Side-chain preferences of a minibinder against a bacterial anti-sigma factor antagonist

This site on a bacterial anti-sigma factor antagonist sets nonpolar side chains among serines and positively charged residues. A binder has to cover the oily patches of this largely helical surface without leaving the nearby polar groups stripped of both water and partners. The structures and outcomes below come from prediction rather than experiment, so effects on binding are plausible estimates at best.

Target sequence: MEFTDRTEQGVTVVLAKGQRLDAAAAPRLKAHMVDLIQAGGQRFVLNLEQVDFMDSSGLASLMSSMKTLGGRGEMAVCCLGEKVRKLFAITRLDRGVFRIFETEAEAVSTLAAGPRTG

Starting binder, 74 residues: RRRFRFRRFGGGRNDEIVNYLYNLADDIVDMADDADPEWFRRRFPGLRFDDDDEEDFENFAAGFADILREWLRR

Here is the predicted structure of the unmutated complex.
Amino acid sequence: MEFTDRTEQGVTVVLAKGQRLDAAAAPRLKAHMVDLIQAGGQRFVLNLEQVDFMDSSGLASLMSSMKTLGGRGEMAVCCLGEKVRKLFAITRLDRGVFRIFETEAEAVSTLAAGPRTG
Amino acid sequence: RRRFRFRRFGGGRNDEIVNYLYNLADDIVDMADDADPEWFRRRFPGLRFDDDDEEDFENFAAGFADILREWLRR
């Protein structure tokens, strides 16, 4: 699985290119996110539209990436297929841990609005 | 090989989900730089699935999510 990124309205959109976010892919996601965070990225949307399987290693990479980002920014996910959506529901991570959006455009526009200055 | 193993309970209809959650905790500890396994262990209650008690499972899952939220805020 490979990861690509682009910036849209000040939001870094990361696309997971592959079907399985598993133990082989998880360290690569973490490394990709760390590089972007170190480069100054603060607002992230992870697009999971191609992903139909995520094991605990994959989810741990998302959690670990959020931890590295800390209070400096925000990470959201979008475009969850049925199996991955059930995973987020079962783990209760859709309850105040991750912001989850149906579409990439919705996620980007929401995170681009950002916190109000002042 | 996993460095830190959390207790697992099973035998009910939610066994795969419970195993997934414990594996997630192990994987977080393995991957995150500042995840202290003892911090997690002190907060994870032993979960008993003696039968089909769905309320015990719901409480476990909610408690797990609360622990992860707390960890992320540290």
């Amino acid at each position: 699985m490979e990861f690509t990124d682009r910036t849209e309205q000040g939001v870094t959109v990361v696309l997971a290119k592959g079907q399985r976010l598993d133990a082989a892919a998880a360290p690569r996601l973490k490394a990709h996110m760390v590089d972007l965070i170190q480069a100054g990225g603060q607002r992230f949307v992870l697009n999971l539209e191609q992903v139909d399987f995520m094991d605990s290693s994959g989810l741990a990479s998302l959690m670990s990436s959020m931890k590295t980002l800390g209070g400096r920014g925000e990470m959201a996910v979008c475009c969850l297929g049925e199996k991955v959506r059930k995973l987020f529901a079962i783990t209760r991570l859709d309850r105040g841990v991750f912001r989850i959006f149906e579409t990439e455009a919705e996620a980007v526009s929401t995170l681009a609005a950002g916190p109000r200055t002042g | 090989r996993r460095r830190f193993r959390f207790r697992r309970f099973g035998g009910g209809r939610n066994d795969e989900i419970v195993n997934y959650l414990y594996n997630l905790a192990d994987d977080i500890v393995d991957m995150a730089d500042d995840a202290d396994p003892e911090w997690f262990r002190r907060r994870f209650p032993g979960l008993r699935f003696d039968d089909d008690d769905e309320e015990d499972f719901e409480n476990f899952a909610a408690g797990f999510a609360d622990i992860l939220r707390e960890w992320l805020r540290r």

The binder meets the target mainly through its first and third helices. Each design makes one or more swaps in the template, meaning the best binder sequence so far, and is compared with it.

(1) L24→S + D27→K + A65→L is far inferior by the score, and its placement on the target is uncertain. In the template, L24 lies against target S56, L59 and A60, D27 hydrogen-bonds to target S56 and S57, and A65 touches target R92. Serine gives up nonpolar surface and lysine cannot accept hydrogen bonds as aspartate does, though no single swap can be blamed.

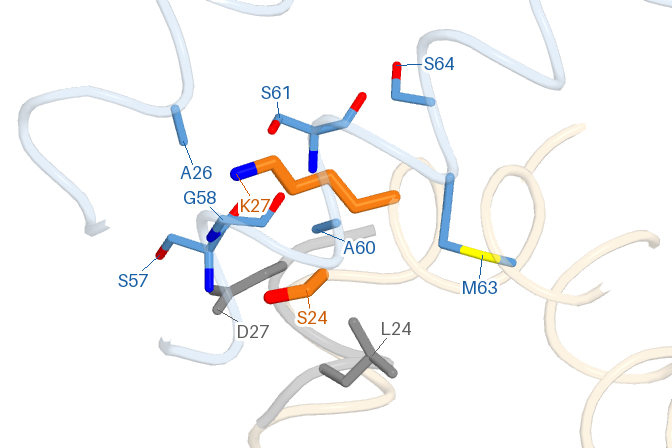
D27→K and L24→S laid onto the template's pose near target S57, A60 and S61, with old side chains gray, new ones orange and target residues blue. Here and below, any dashes link polar atoms that lie close in one sampled model; the text counts only contacts that most of the models share.

(2) I17→Q + A32→M + A61→V is inferior by the score. Binder positions 17 and 61 still touch target I90 and R92, respectively, while position 32 goes from grazing target S64 to having no consistent partner. Binder Y20 loses its hydrogen bond to the backbone of target M54. Polar glutamine may also suit the target's isoleucine poorly.

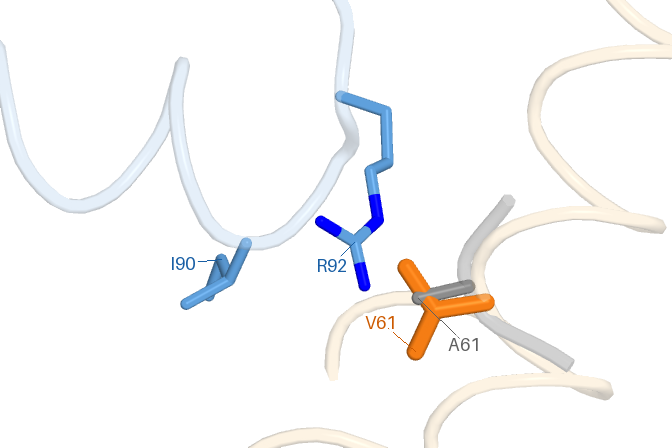
A61→V beside target I90 and R92.

(3) I28→N + D34→P + L72→V proves far inferior by the score, with no reliable binding geometry. The template's I28 and L72 both meet target M63, and its D34 and L72 touch target K67. A polar asparagine and a shorter valine could thin the nonpolar cover over the methionine, while proline could constrain the loop.

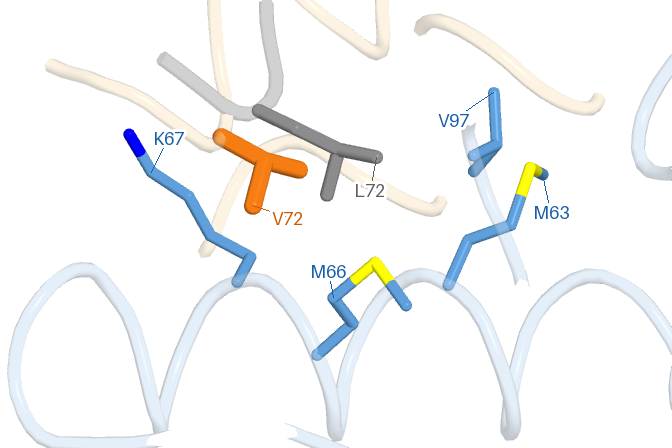
L72→V with target M63, M66, K67 and V97.

(4) By the score, D34→Q + A65→E + L72→M is far inferior. Glutamate might be expected to pair with target R92, which A65 touches, but the complex is too uncertain to show this. Flexible methionine may also fit less well than leucine against target M63, M66 and K67. The starting binder remains the template.

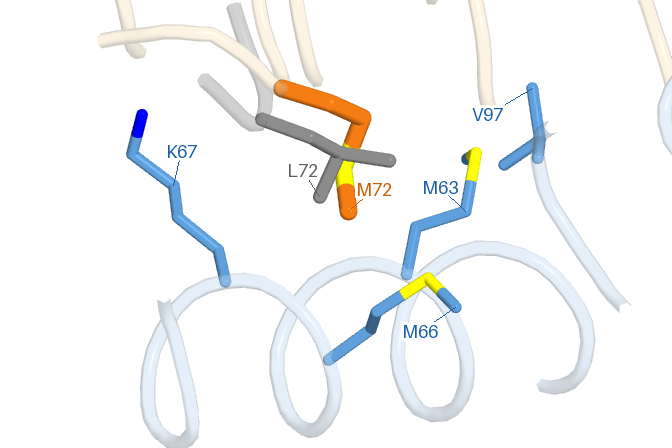
L72→M among target M63, M66, K67 and V97.

(5) A61→Q is superior by the score and becomes the template. Where alanine simply rests against target R92, glutamine hydrogen-bonds to the backbone of target I90. Its long side chain ends in an amide well suited to a backbone carbonyl. The new bond apparently outweighs the loss of binder E58's salt bridge with target R92 and of binder Y20's bonds to the target backbone at M54 and S56.

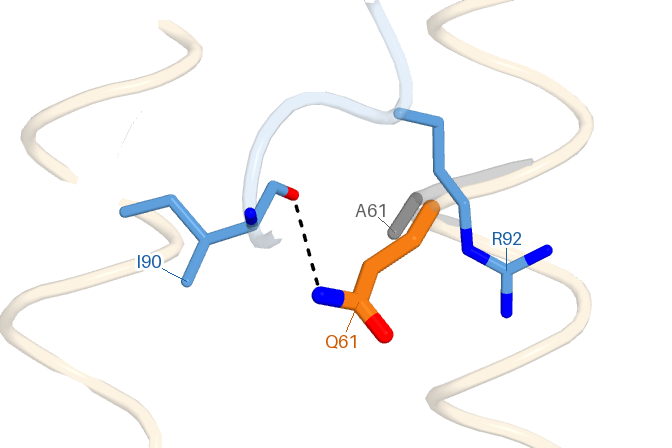
A61→Q next to target I90 and R92.

(6) E16→R + L24→V + A65→R is far inferior by the score and yields no dependable pose. The template's E16 has no regular target partner, its L24 touches target L59 and A60, and its A65 touches target R92. The swaps shorten a nonpolar side chain and make the binder more positive against a site with basic residues, but these effects cannot be separated here.

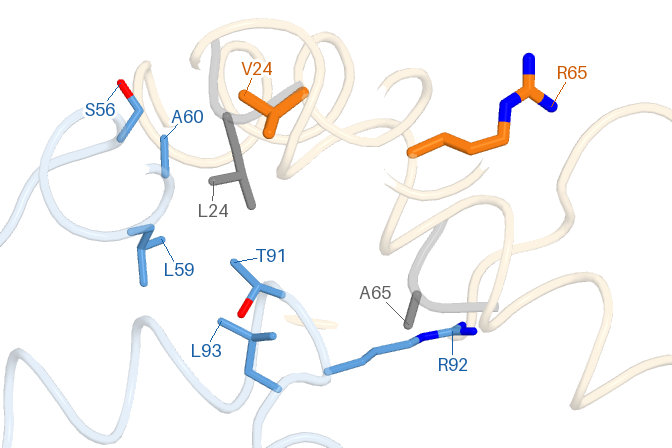
L24→V and A65→R with target S56, L59, A60 and R92.

(7) I28→S + R69→Y + L72→D comes out far inferior by the score, and the binder cannot be placed with confidence. Both I28 and L72 give way to polar residues beside target M63, where burying an aspartate would probably be costly. The design also replaces R69, which hydrogen-bonds to the backbone of target R95 and leans on target V97.

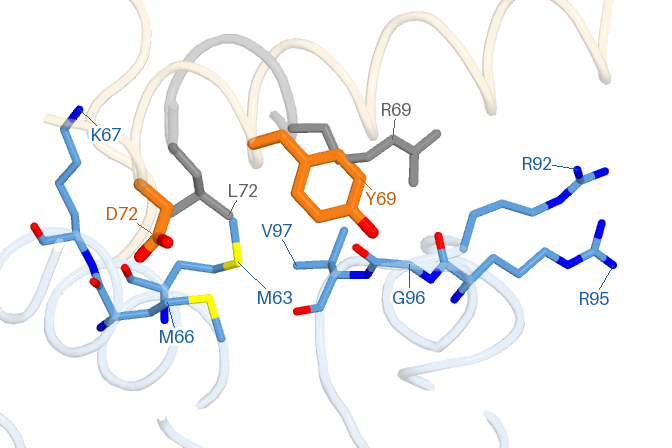
L72→D and R69→Y laid onto the template's pose near target M63, M66, R95 and V97.

(8) W71→Y is inferior by the score. Tyrosine keeps the backbone hydrogen bond and contact with target K67, but its smaller ring does not reach target M63, a plausible cause of the decline. Elsewhere, binder M31 trades target K30 for A60, binder D34 leaves target K67, and binder D33 gains a hydrogen bond to target T68.

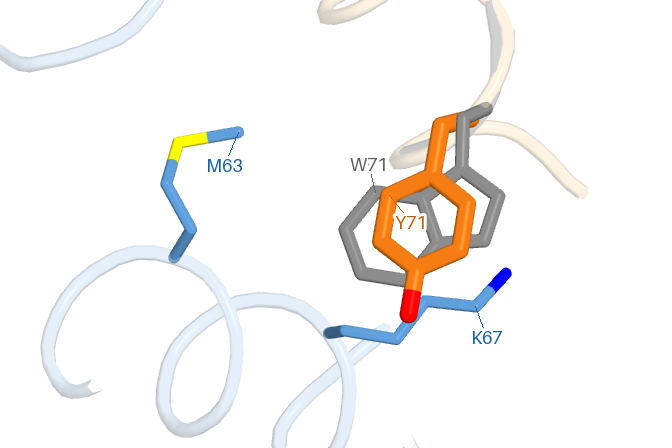
W71→Y beside target M63 and K67.

(9) Y20→L + A65→R + W71→Y is superior by the score, and all three swaps join Q61 in the template. L20 keeps target S56 and L87 but gives up tyrosine's contacts with D55, L59 and T91, including a bond to the D55 backbone. R65 still touches target R92, now reaches V97, and takes over from binder R69 in bonding to the backbone of target R95. Binder Q61 gains a hydrogen bond to target R92, while Y71 again misses target M63. Since W71→Y alone is unfavorable, the gain probably comes from one or both of the other swaps.

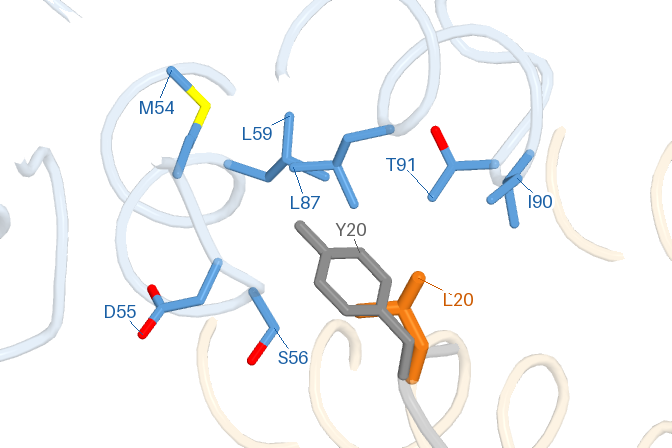
Y20→L near target D55, S56, L59, L87 and T91.

(10) L24→V is about level with the template by the score and is not kept. Valine retains target S56 and L59 but loses A60, while binder L20 picks up target T91. A smaller nonpolar residue seems tolerable here, which suggests that this swap alone does not explain design 6.

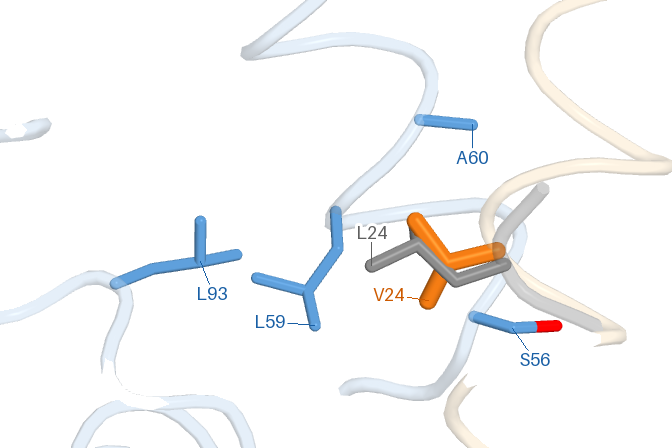
L24→V with target S56, L59, A60 and L93.

(11) D27→E leaves the score essentially unchanged, so aspartate stays. The longer glutamate still touches target S56 and S57 but no longer hydrogen-bonds to them. Binder L20 loses target S56, and binder R65 gains a bond to the backbone of target R92. Either that gain compensates, or the serine bonds contribute little.

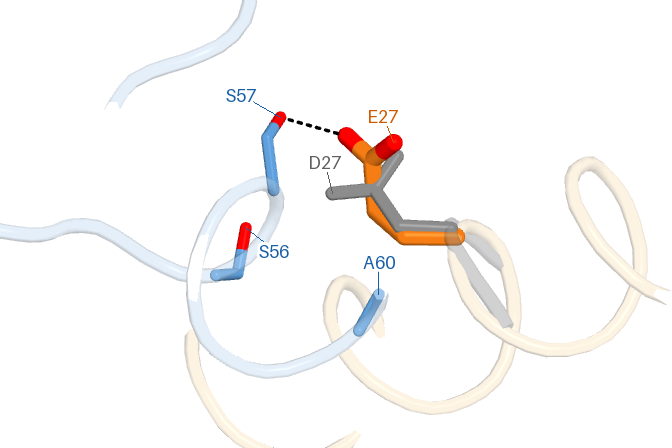
D27→E beside target S56, S57 and A60.

(12) L20→F + L24→I + M31→Y is inferior by the score. F20 adds contacts with target D55, L59 and T91, but I24 loses target L59 and A60, and binder I17 leaves target I90. Y31 keeps target A26 while exchanging K30, S61 and S64 for P27, S57 and A60. The rings and altered branching may together seat the first helix less well.

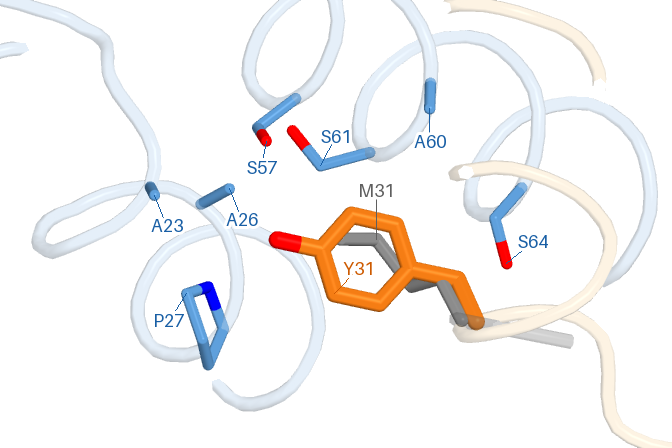
M31→Y among target A26, P27, S57, A60, S61 and S64.

(13) D33→P + L68→M + R69→L is comparable to the template by the score and is not adopted. Position 33 has no lasting target contact before or after. M68 keeps target M63 and adds L93, while L69 touches target V97 as arginine does. The extra nonpolar contact brings no net advantage in this combination.

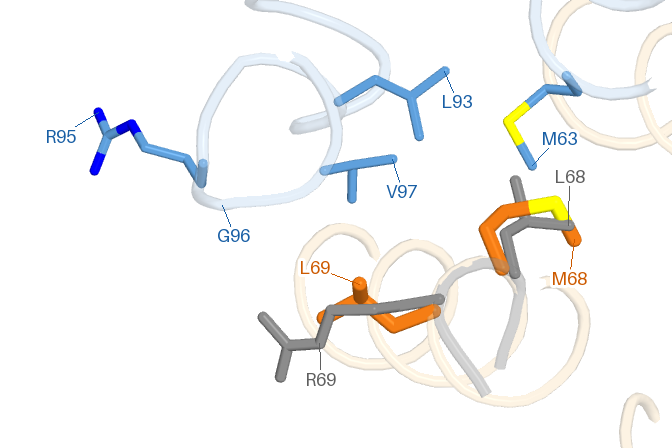
L68→M and R69→L with target M63, L93 and V97.

(14) By the score, M31→E + R69→L + L72→R is far inferior. M31 spans target A26, K30, S61 and S64, whereas glutamate only brushes S64. L69 stays on target V97. R72 keeps target M66 and bonds to the backbone of G96 and V97, but abandons M63 and K67. Charged side chains seem poor substitutes for the lost packing, even with new hydrogen bonds.

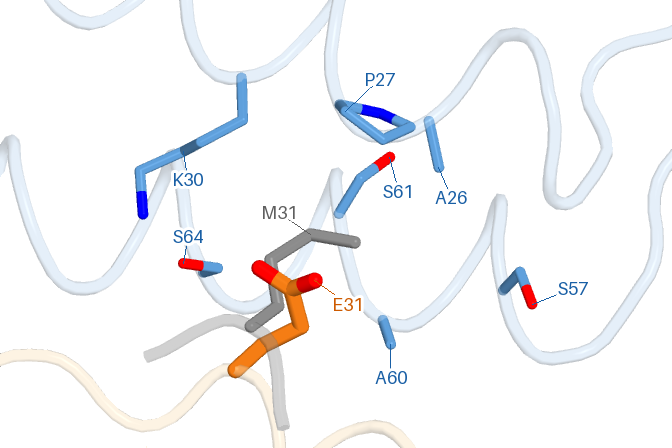
M31→E near target A26, K30, S61 and S64.

(15) R69→L alone is inferior by the score. Both side chains touch target V97, so the contacts do not explain the difference. The result hints that the other swaps in design 13 offset a cost of this one.

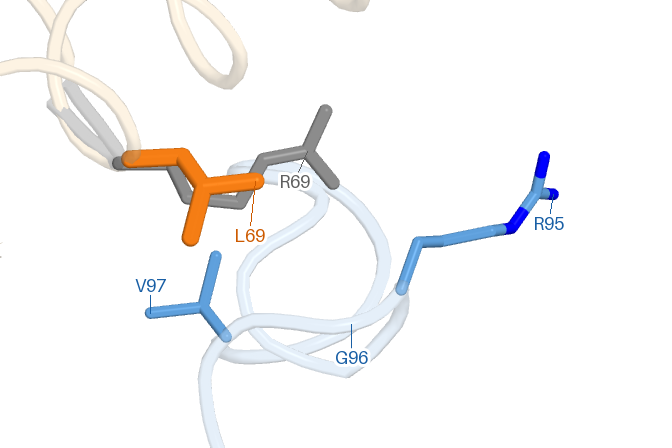
R69→L beside target R95, G96 and V97.

(16) L21→F turns out inferior by the score. Phenylalanine keeps leucine's contact with target T91 and adds I90, so lost contact is not the explanation. The rigid ring may be harder to accommodate at the interface or within the binder.

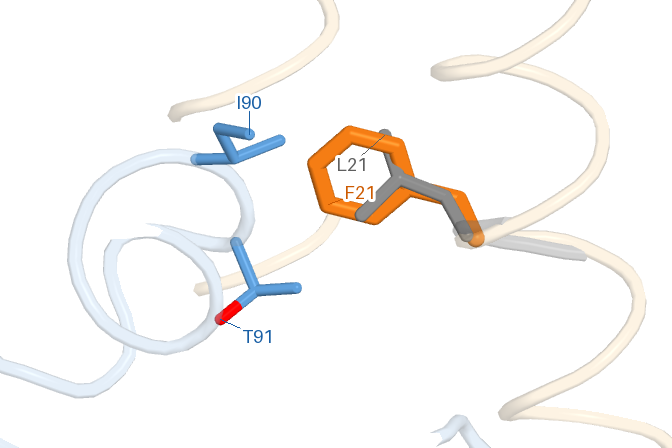
L21→F next to target I90 and T91.

(17) E58→H + R65→M + L72→F is far inferior by the score, leaving no trustworthy arrangement of the complex. The template's E58 only skims target R92, so the other swaps are likelier causes. Methionine cannot reproduce arginine's hydrogen bond to the backbone of target R95, and phenylalanine may crowd target M63, M66 and K67.

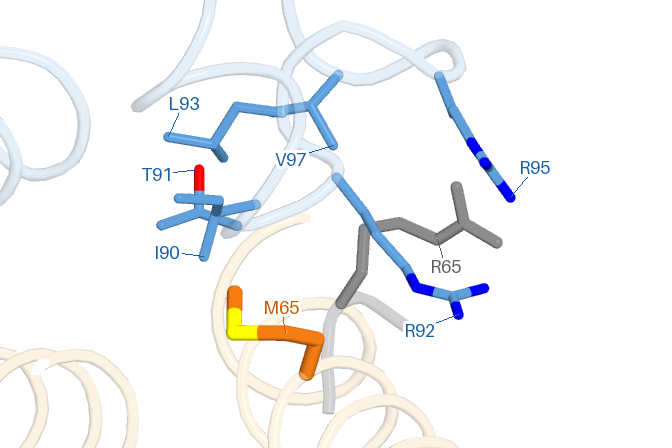
R65→M with target R92, R95 and V97.

(18) L21→H + R65→Q + L72→F is also far inferior by the score, and its contacts cannot be assigned reliably. Histidine brings polarity where leucine meets target T91, and glutamine lacks arginine's reach toward target R95 and V97. Like design 17, this one removes R65 and places a ring at position 72, so the two effects remain entangled.

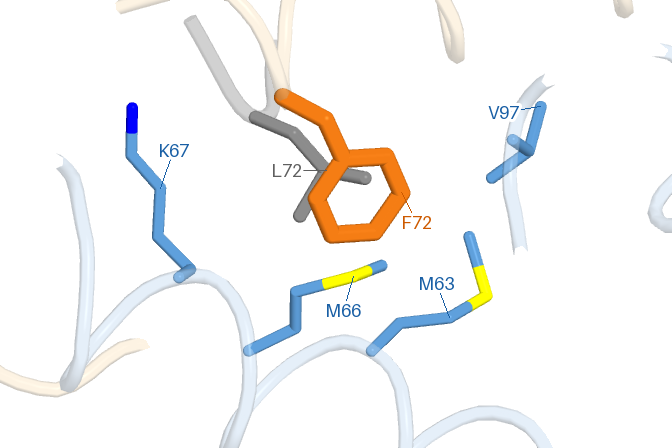
L72→F among target M63, M66, K67 and V97.

The best overall is design 9, which carries Y20→L + A61→Q + A65→R + W71→Y relative to the start. It is far superior to the starting binder by the score, and its interface is predicted with confidence.

Final binder: RRRFRFRRFGGGRNDEIVNLLYNLADDIVDMADDADPEWFRRRFPGLRFDDDDEEDFENFQAGFRDILREYLRR

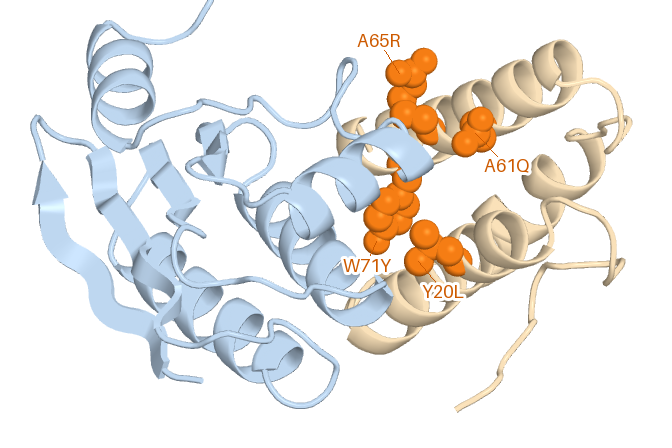
The whole final complex, with the target pale blue, the binder pale orange and side chains that differ from the start as orange spheres.

On the binder's first helix, the predictions favor nonpolar, nonaromatic side chains: I17, L20 and L21 against target L87, I90 and T91, leucine or valine at 24 against target L59, I28 against target A60 and M63, and M31 across target A26, K30, S61 and S64. Either aspartate or glutamate serves at 27, beside target S56 and S57.

On the third helix, they favor long hydrogen-bond donors that reach the target backbone: glutamine at 61 for target I90 and arginine at 65 for target R95, though only the glutamine's benefit is shown in isolation. Binder L68 and L72 cover target M63, Y71 meets target K67, and arginine is preferred to leucine at 69.

The predictions disfavor phenylalanine at 21 and W71→Y made alone. Polar or charged residues at 24, 28 and 31, and every tested replacement of L72, occur only in far inferior designs. Those swaps always come with others, so the case against each is indirect, but the pattern favors preserving the nonpolar contacts while adding hydrogen bonds to the target backbone beside them.